An antibody at this site had to cover two kinds of surface at once: a helix mixing leucine with lysine and polar amides, and an acidic loop offering both carboxylates and exposed backbone. Covering such groups strips away their water, a cost that well-placed partners must repay. The target was a helix-turn-helix domain-containing protein from Nostocales, possibly a single domain of it.

Target sequence: MKVRRIERKEIETPLLPKQIAQAQKNSGKAISEICEAVGFSRTYWYQIVNGREEAIAEETLRKIEEVLDVDFGVSFDD

Starting antibody Fv: VH: QVQLKQSGPGLVQPSQSLSITCTVSGFSLTDYEVHWVRQSPGKGLEWLGVIWRKGSTQYNTPFTSRLSINKDNSKSQVFFKMNSLQSNDTAIYYCARDEGRRSLDMAYWGQGTLVTVSA VL: DILLTQSPVILSVSPGERVSFSCRASQSIAKYLHWYQQRTNGSPRLLIKYASKLADGIPSRFSGSGSGTDFTLSINSVESEDIADYYCQQNVFEPYTFGAGTKLELK

Numbering is sequential along each chain; antibody residues are marked heavy or light, and the rest are the target's. All structures and binding effects here came from a prediction model, so they are presumably sensible estimates, but none was measured.

Initially, heavy CDR-H2 gripped E66 and D69, heavy CDR-H3 lay across R62 and D71 to G73, and the light chain covered the helix from L15 to N26. Each round edited the parent sequence, meaning the best design up to then, and was compared with it.

Round 1, heavy S103Q + light I29R + light Y50E + light F93S, was predicted to impair binding severely. No reliable pose emerged. Light F93 had rested against L15, K18 and Q19, a surface that serine is probably too small to cover, though the edits also put new charges near L15 and G73.

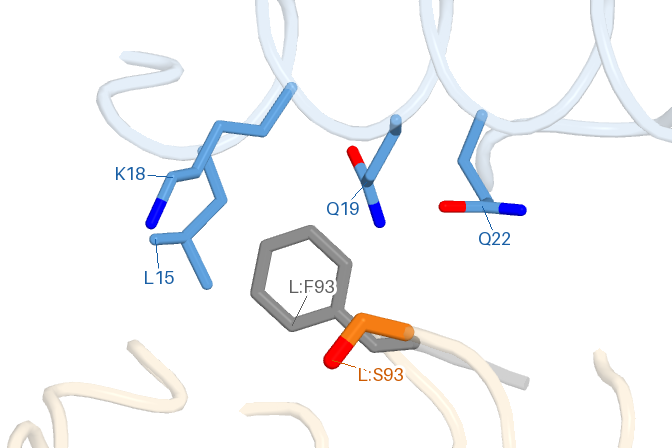
Light F93S beside target L15, K18, Q19 and Q22, with the old side chain gray, the new one orange and the target's residues blue. Throughout, dashed lines are the polar contacts of just the one model drawn; the text goes by what most predictions agree on, which may be fewer bonds.

In round 2, heavy G55L + heavy S56K + heavy S103N + light K49L was predicted to diminish binding. Heavy G55 and S56 had both hydrogen bonded to D69. In a shifted pose, the leucine found no lasting partner, the lysine turned to N26 and S27, and heavy W52 left D69 and V70. A new salt bridge from heavy R101 to D69 apparently did not compensate.

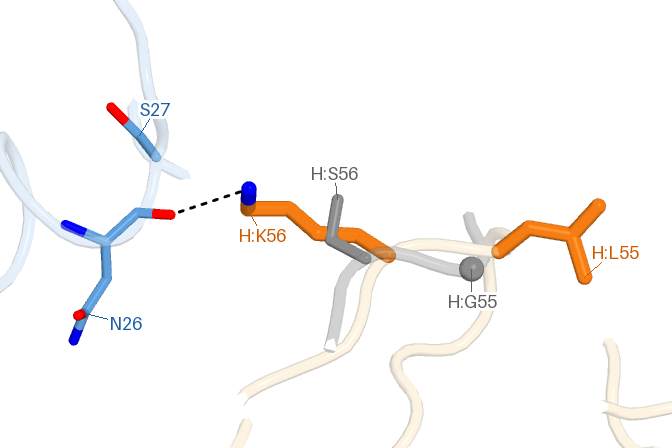
Heavy S56K and G55L near target N26 and S27, with the old binder laid onto the new pose.

Round 3 combined heavy R102I + heavy L104I + light V92I + light F93L, and was predicted to impair binding greatly. Isoleucine at heavy 102 still touched R62 but lost the salt bridge to E58 and the backbone hydrogen bond to D71. Heavy 104 lost F72 and light 93 lost L15, while light 92 kept its contacts. No single loss could be blamed.

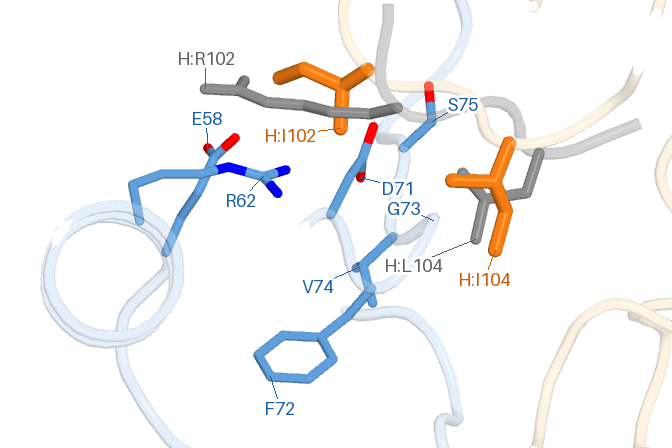
Heavy R102I and L104I with target E58, R62 and D71 to S75.

A steep drop in binding was predicted for round 4, heavy G55E + heavy S56D + heavy R102K + heavy L104H. The model could not place this variant with confidence. Its new carboxylates replaced residues that had hydrogen bonded to the acidic D69, making repulsion a plausible cause.

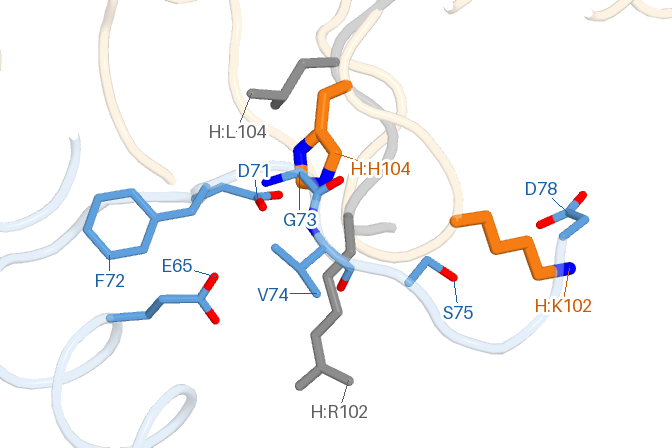
Heavy R102K and L104H, laid onto the earlier pose, near target E65, D71 to S75 and D78.

Heavy S56G + heavy R102K + heavy L104D + light A30G, in round 5, was predicted to diminish binding sharply. No dependable pose was found. The glycines removed a hydroxyl beside D69 and a methyl against L15, while aspartate at heavy 104 would have brought negative charge toward D71.

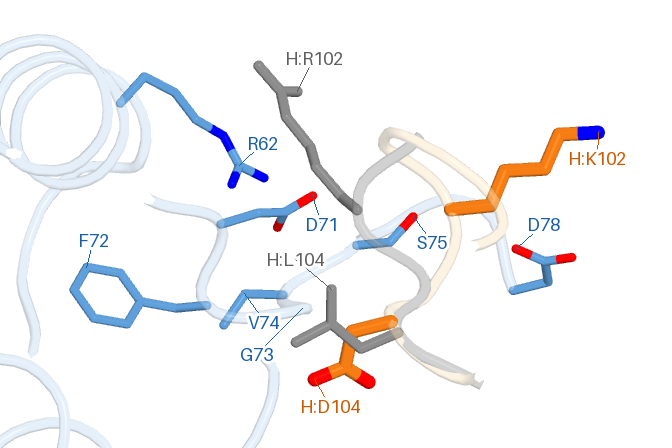
Heavy R102K and L104D, laid onto the earlier pose, near target R62, D71 to S75 and D78.

Round 6 tried heavy G55A + heavy R102K + heavy L104F + light F93Y, which was predicted to impair binding badly. The pose was again uncertain. Although these edits look conservative, added bulk by D69, the D71 to G73 stretch or the helix may have been hard to fit. Lysine also kept arginine's charge without its broad hydrogen-bonding head.

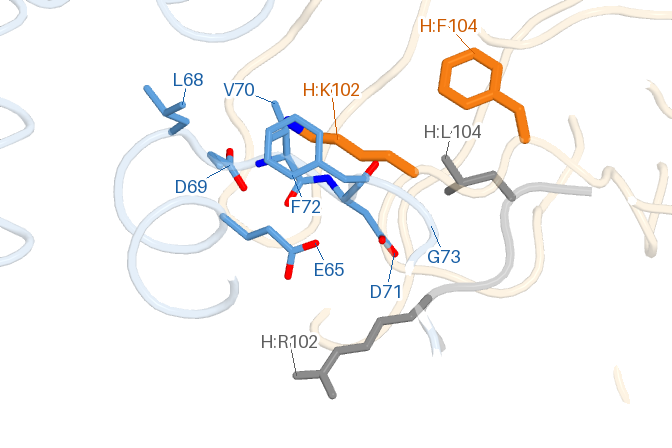
Heavy R102K and L104F, laid onto the earlier pose, near target E65 and L68 to G73.

For round 7, heavy G55N + light I29R + light Y32G + light F93I, the prediction was greatly diminished binding. There was no trustworthy complex to inspect. Light Y32 and F93 had both leaned on L15, so removing their rings while placing arginine nearby may have spoiled that nonpolar patch.

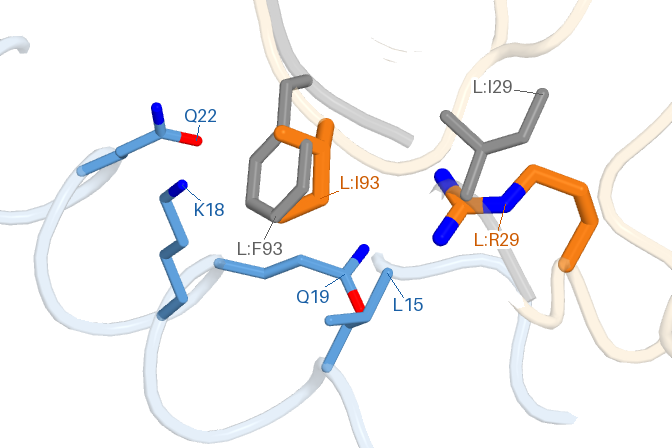
Light F93I and I29R with target L15, K18, Q19 and Q22.

Round 8, heavy K54Q + heavy S56G + heavy R102Q + heavy L104V, was predicted to impair binding heavily. It gave no settled pose. Neutral glutamines could not reproduce the salt bridges from heavy K54 to E66 and heavy R102 to E58, and the hydroxyl beside D69 went too. Their separate costs remained unknown.

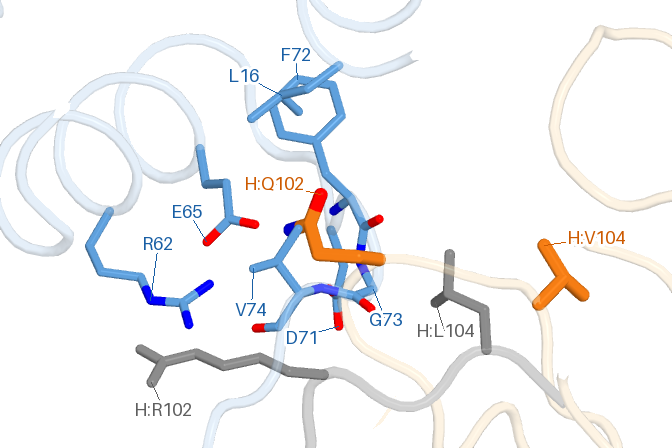
Heavy R102Q and L104V, laid onto the earlier pose, near target L16, R62, E65 and D71 to V74.

With heavy S56A + light Y32D + light K49R + light F93R in round 9, binding was predicted to diminish drastically. The model found no convincing arrangement. Charged groups replaced the rings covering L15, and alanine lacked serine's hydroxyl for D69, so both halves of the interface may have suffered.

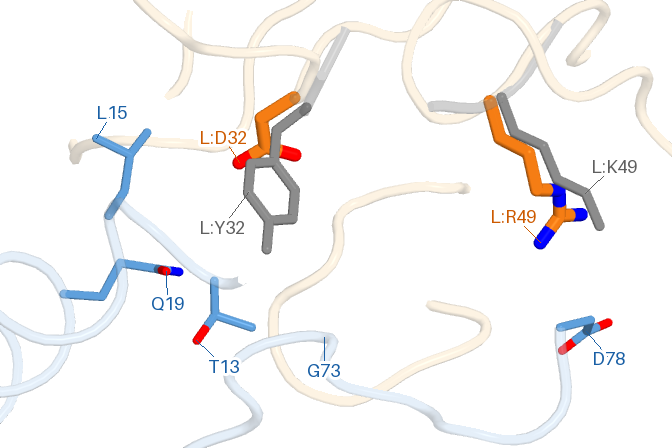
Light Y32D and K49R, laid onto the earlier pose, near target T13, L15, Q19, G73 and D78.

Round 10, heavy Q58N + heavy L104N + heavy A107G + light I29V, was predicted to improve binding. Heavy 58 gave up its hydrogen bond to the N26 backbone, and heavy 104 went from covering D71 to G73 to resting on G73 alone. Heavy 107 stayed clear of the target, and light 29 still only grazed L15. A small neutral amide may suit exposed backbone, but the contacts did not explain the gain, and no edit was isolated. All four entered the parent sequence.

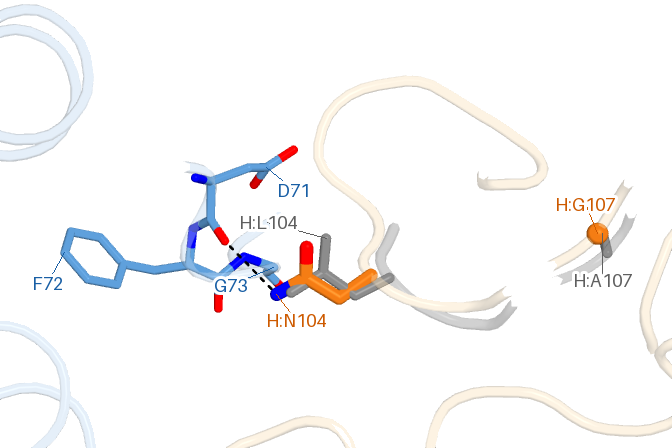
Heavy L104N and A107G with target D71, F72 and G73.

Light N91T, in round 11, was predicted to leave binding essentially unchanged. The asparagine had no stable partner, and threonine merely brushed Q19. Light Y32 gained a hydrogen bond to the F72 backbone and light F93 reached Q22, without evident benefit. The edit was dropped.

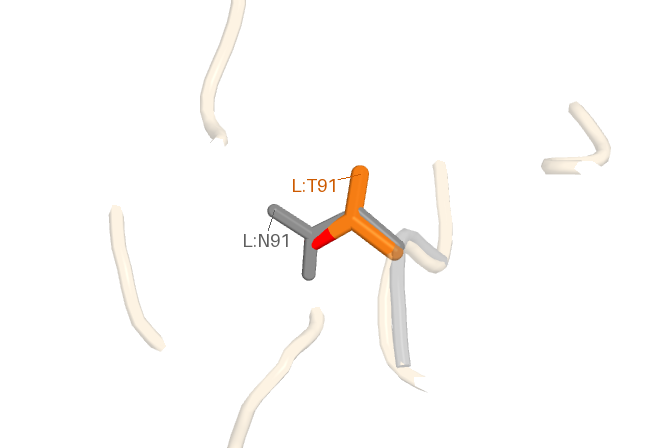
Light N91T, with no target residue close enough to be drawn.

Round 12 made light F93L alone, and it was predicted to boost binding. Leucine kept the contacts with K18 and Q19 while giving up L15. It may have fitted their aliphatic stems better than a rigid ring did. The edit joined the parent sequence, and its result suggested that round 3 had suffered from the accompanying edits or the earlier background.

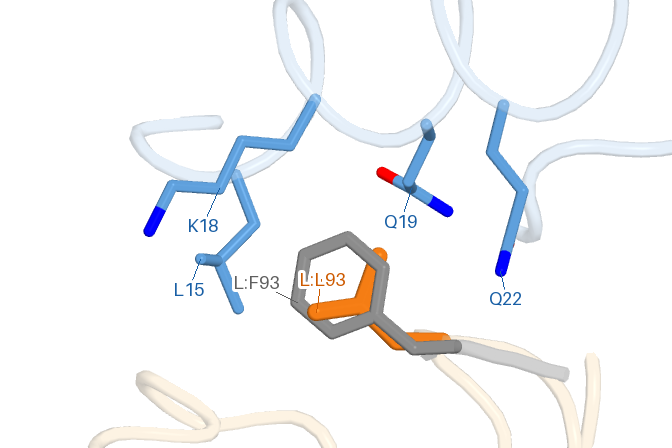
Light F93L against target L15, K18, Q19 and Q22.

Little change in binding was predicted for round 13, heavy S56T + light A30Y. Threonine preserved serine's hydrogen bonds and packing with D69, consistent with a small hydroxyl side chain suiting that spot. Light 30, by then resting on P14, extended to E12 as tyrosine, with no clear return. Neither edit was kept.

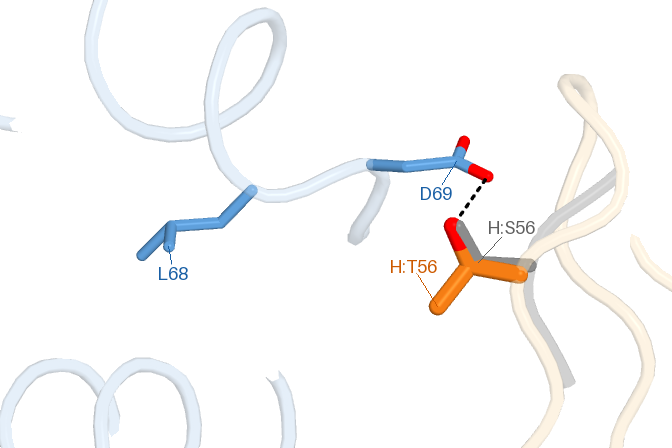
Heavy S56T beside target L68 and D69.

In round 14, heavy R102H + light E94L was predicted to improve binding. In the parent sequence, heavy R102 now formed its salt bridge with E65, but still lay near the like-charged R62. Histidine, usually neutral, shed both interactions while keeping contact with R62 and S75 and a backbone hydrogen bond to V74. Light L94 lost glutamate's hydrogen bond to N26 but retained the packing and backbone bond at Q22, and light Y32 gained contact with G73. Less repulsion or less buried charge might explain the result, though the edits were not separated. Both were carried forward.

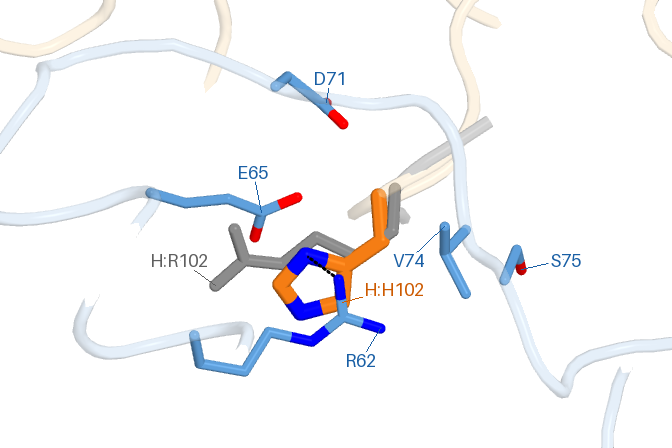
Heavy R102H among target R62, E65, D71, V74 and S75.

Round 15, heavy E99N + light Y96W, was predicted to leave binding about where it was. Heavy 99 remained off the target, and light 96 lost its faint touch on D71. Heavy N104 and light Y32 gained hydrogen bonds to the loop backbone, while heavy E33 and light L94 lost packing on D71 and Q22. These shifts may have cancelled, and the parent sequence stood.

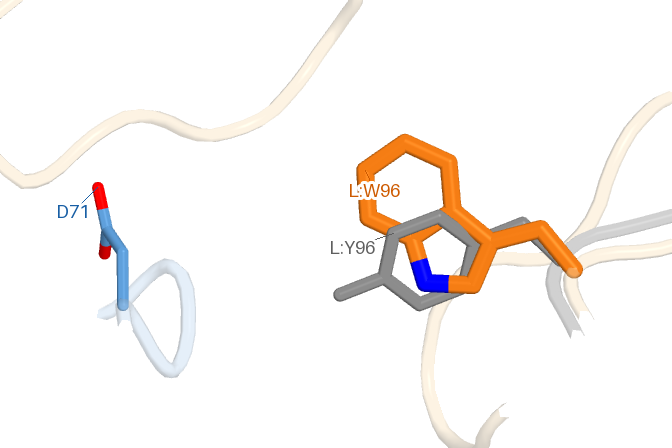
Light Y96W near target D71.

Heavy S103N, in round 16, was predicted to make little difference to binding. Both small polar residues only skimmed D71, G73 and S75, suggesting a peripheral position. Contact with Q22 passed from light L94 to light L93, and the edit was not retained.

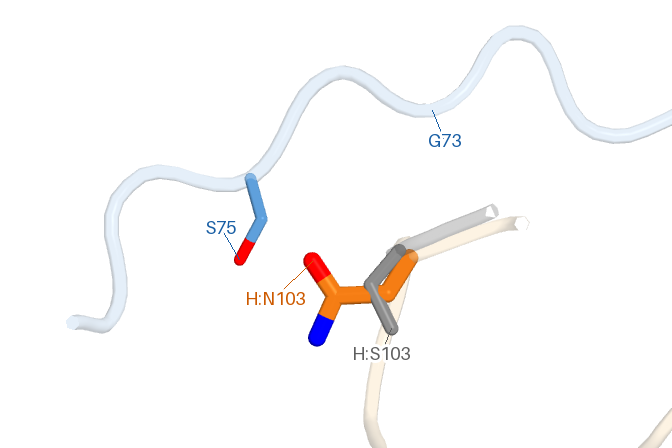
Heavy S103N near target G73 and S75.

Round 17, heavy S56Y + heavy S103G, was predicted to diminish binding markedly. Tyrosine lay against S27 and D69 but lost serine's hydrogen bonds to D69, probably because its hydroxyl sits too far out. Heavy 103 lost a faint contact with S75, and light L94 its packing on Q22. The D69 loss seemed the likelier cause, although glycine may also have loosened CDR-H3.

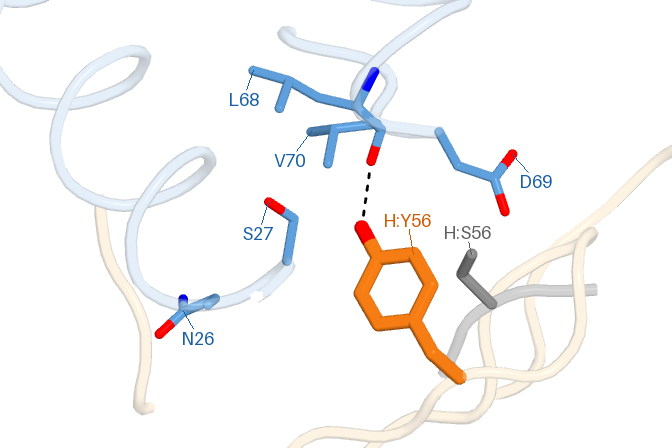
Heavy S56Y with target N26, S27, L68, D69 and V70.

Light L93R, in round 18, was predicted to impair binding severely. Leucine had sat against K18 and Q19, whereas the arginine variant had no credible pose. A long cation beside K18 would plausibly be repelled and costly to bury.

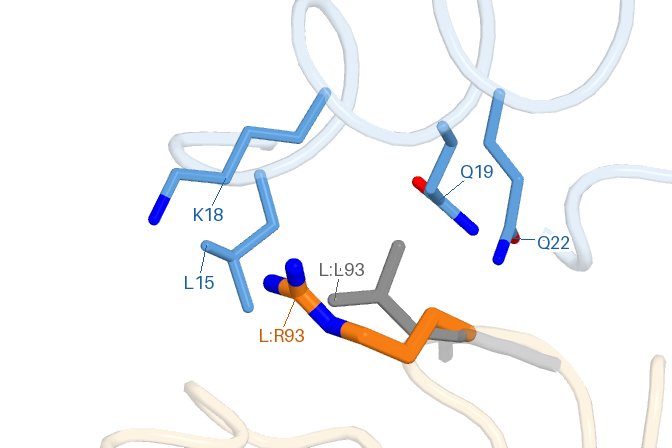
Light L93R, laid onto the earlier pose, near target L15, K18, Q19 and Q22.

The best design overall came from round 14. It carried heavy Q58N + R102H + L104N + A107G and light I29V + F93L + E94L, had a confidently modelled interface, and was predicted to bind far better than the start.

Final antibody Fv: VH: QVQLKQSGPGLVQPSQSLSITCTVSGFSLTDYEVHWVRQSPGKGLEWLGVIWRKGSTNYNTPFTSRLSINKDNSKSQVFFKMNSLQSNDTAIYYCARDEGRHSNDMGYWGQGTLVTVSA VL: DILLTQSPVILSVSPGERVSFSCRASQSVAKYLHWYQQRTNGSPRLLIKYASKLADGIPSRFSGSGSGTDFTLSINSVESEDIADYYCQQNVLLPYTFGAGTKLELK

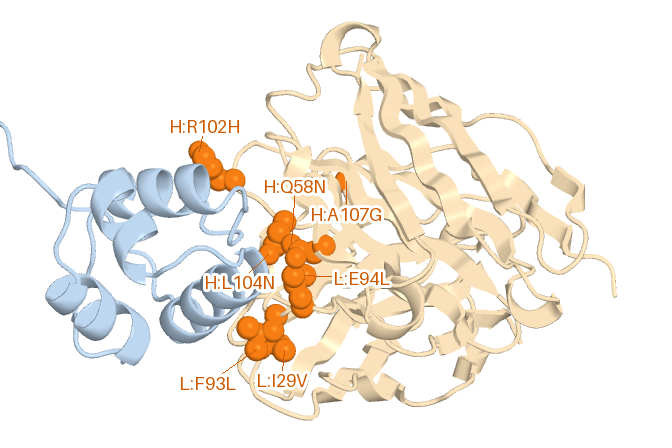
The whole final complex, with the target pale blue, the binder pale orange and side chains that differ from the start as orange spheres.

Along the acidic loop, the predictions favored keeping CDR-H2 intact: heavy W52 over D69 to D71, heavy K54 paired with E66, and the backbone of heavy 53 to 56 hydrogen bonded to D69. Heavy 56 suited serine or threonine. Heavy 55 seemed safest as glycine, though it was never changed alone. Further along, the favored combination put histidine at heavy 102 against R62 and S75, with asparagine at heavy 104 and light Y32 and Y50 around G73.

On the helix, the predictions favored moderate aliphatic side chains: light V92 on L15 and Q19, light L93 on K18 and Q19, and light L94 on Q22, with backbone hydrogen bonds to both glutamines. Leucine at light 93 had the most direct support. The clearest thing to avoid was arginine there, beside K18. Combined edits also argued against bulky heavy 56 side chains, new acids near D69 and D71, and stripping the ring from light Y32. Extra contacts at the rim brought no clear predicted gain.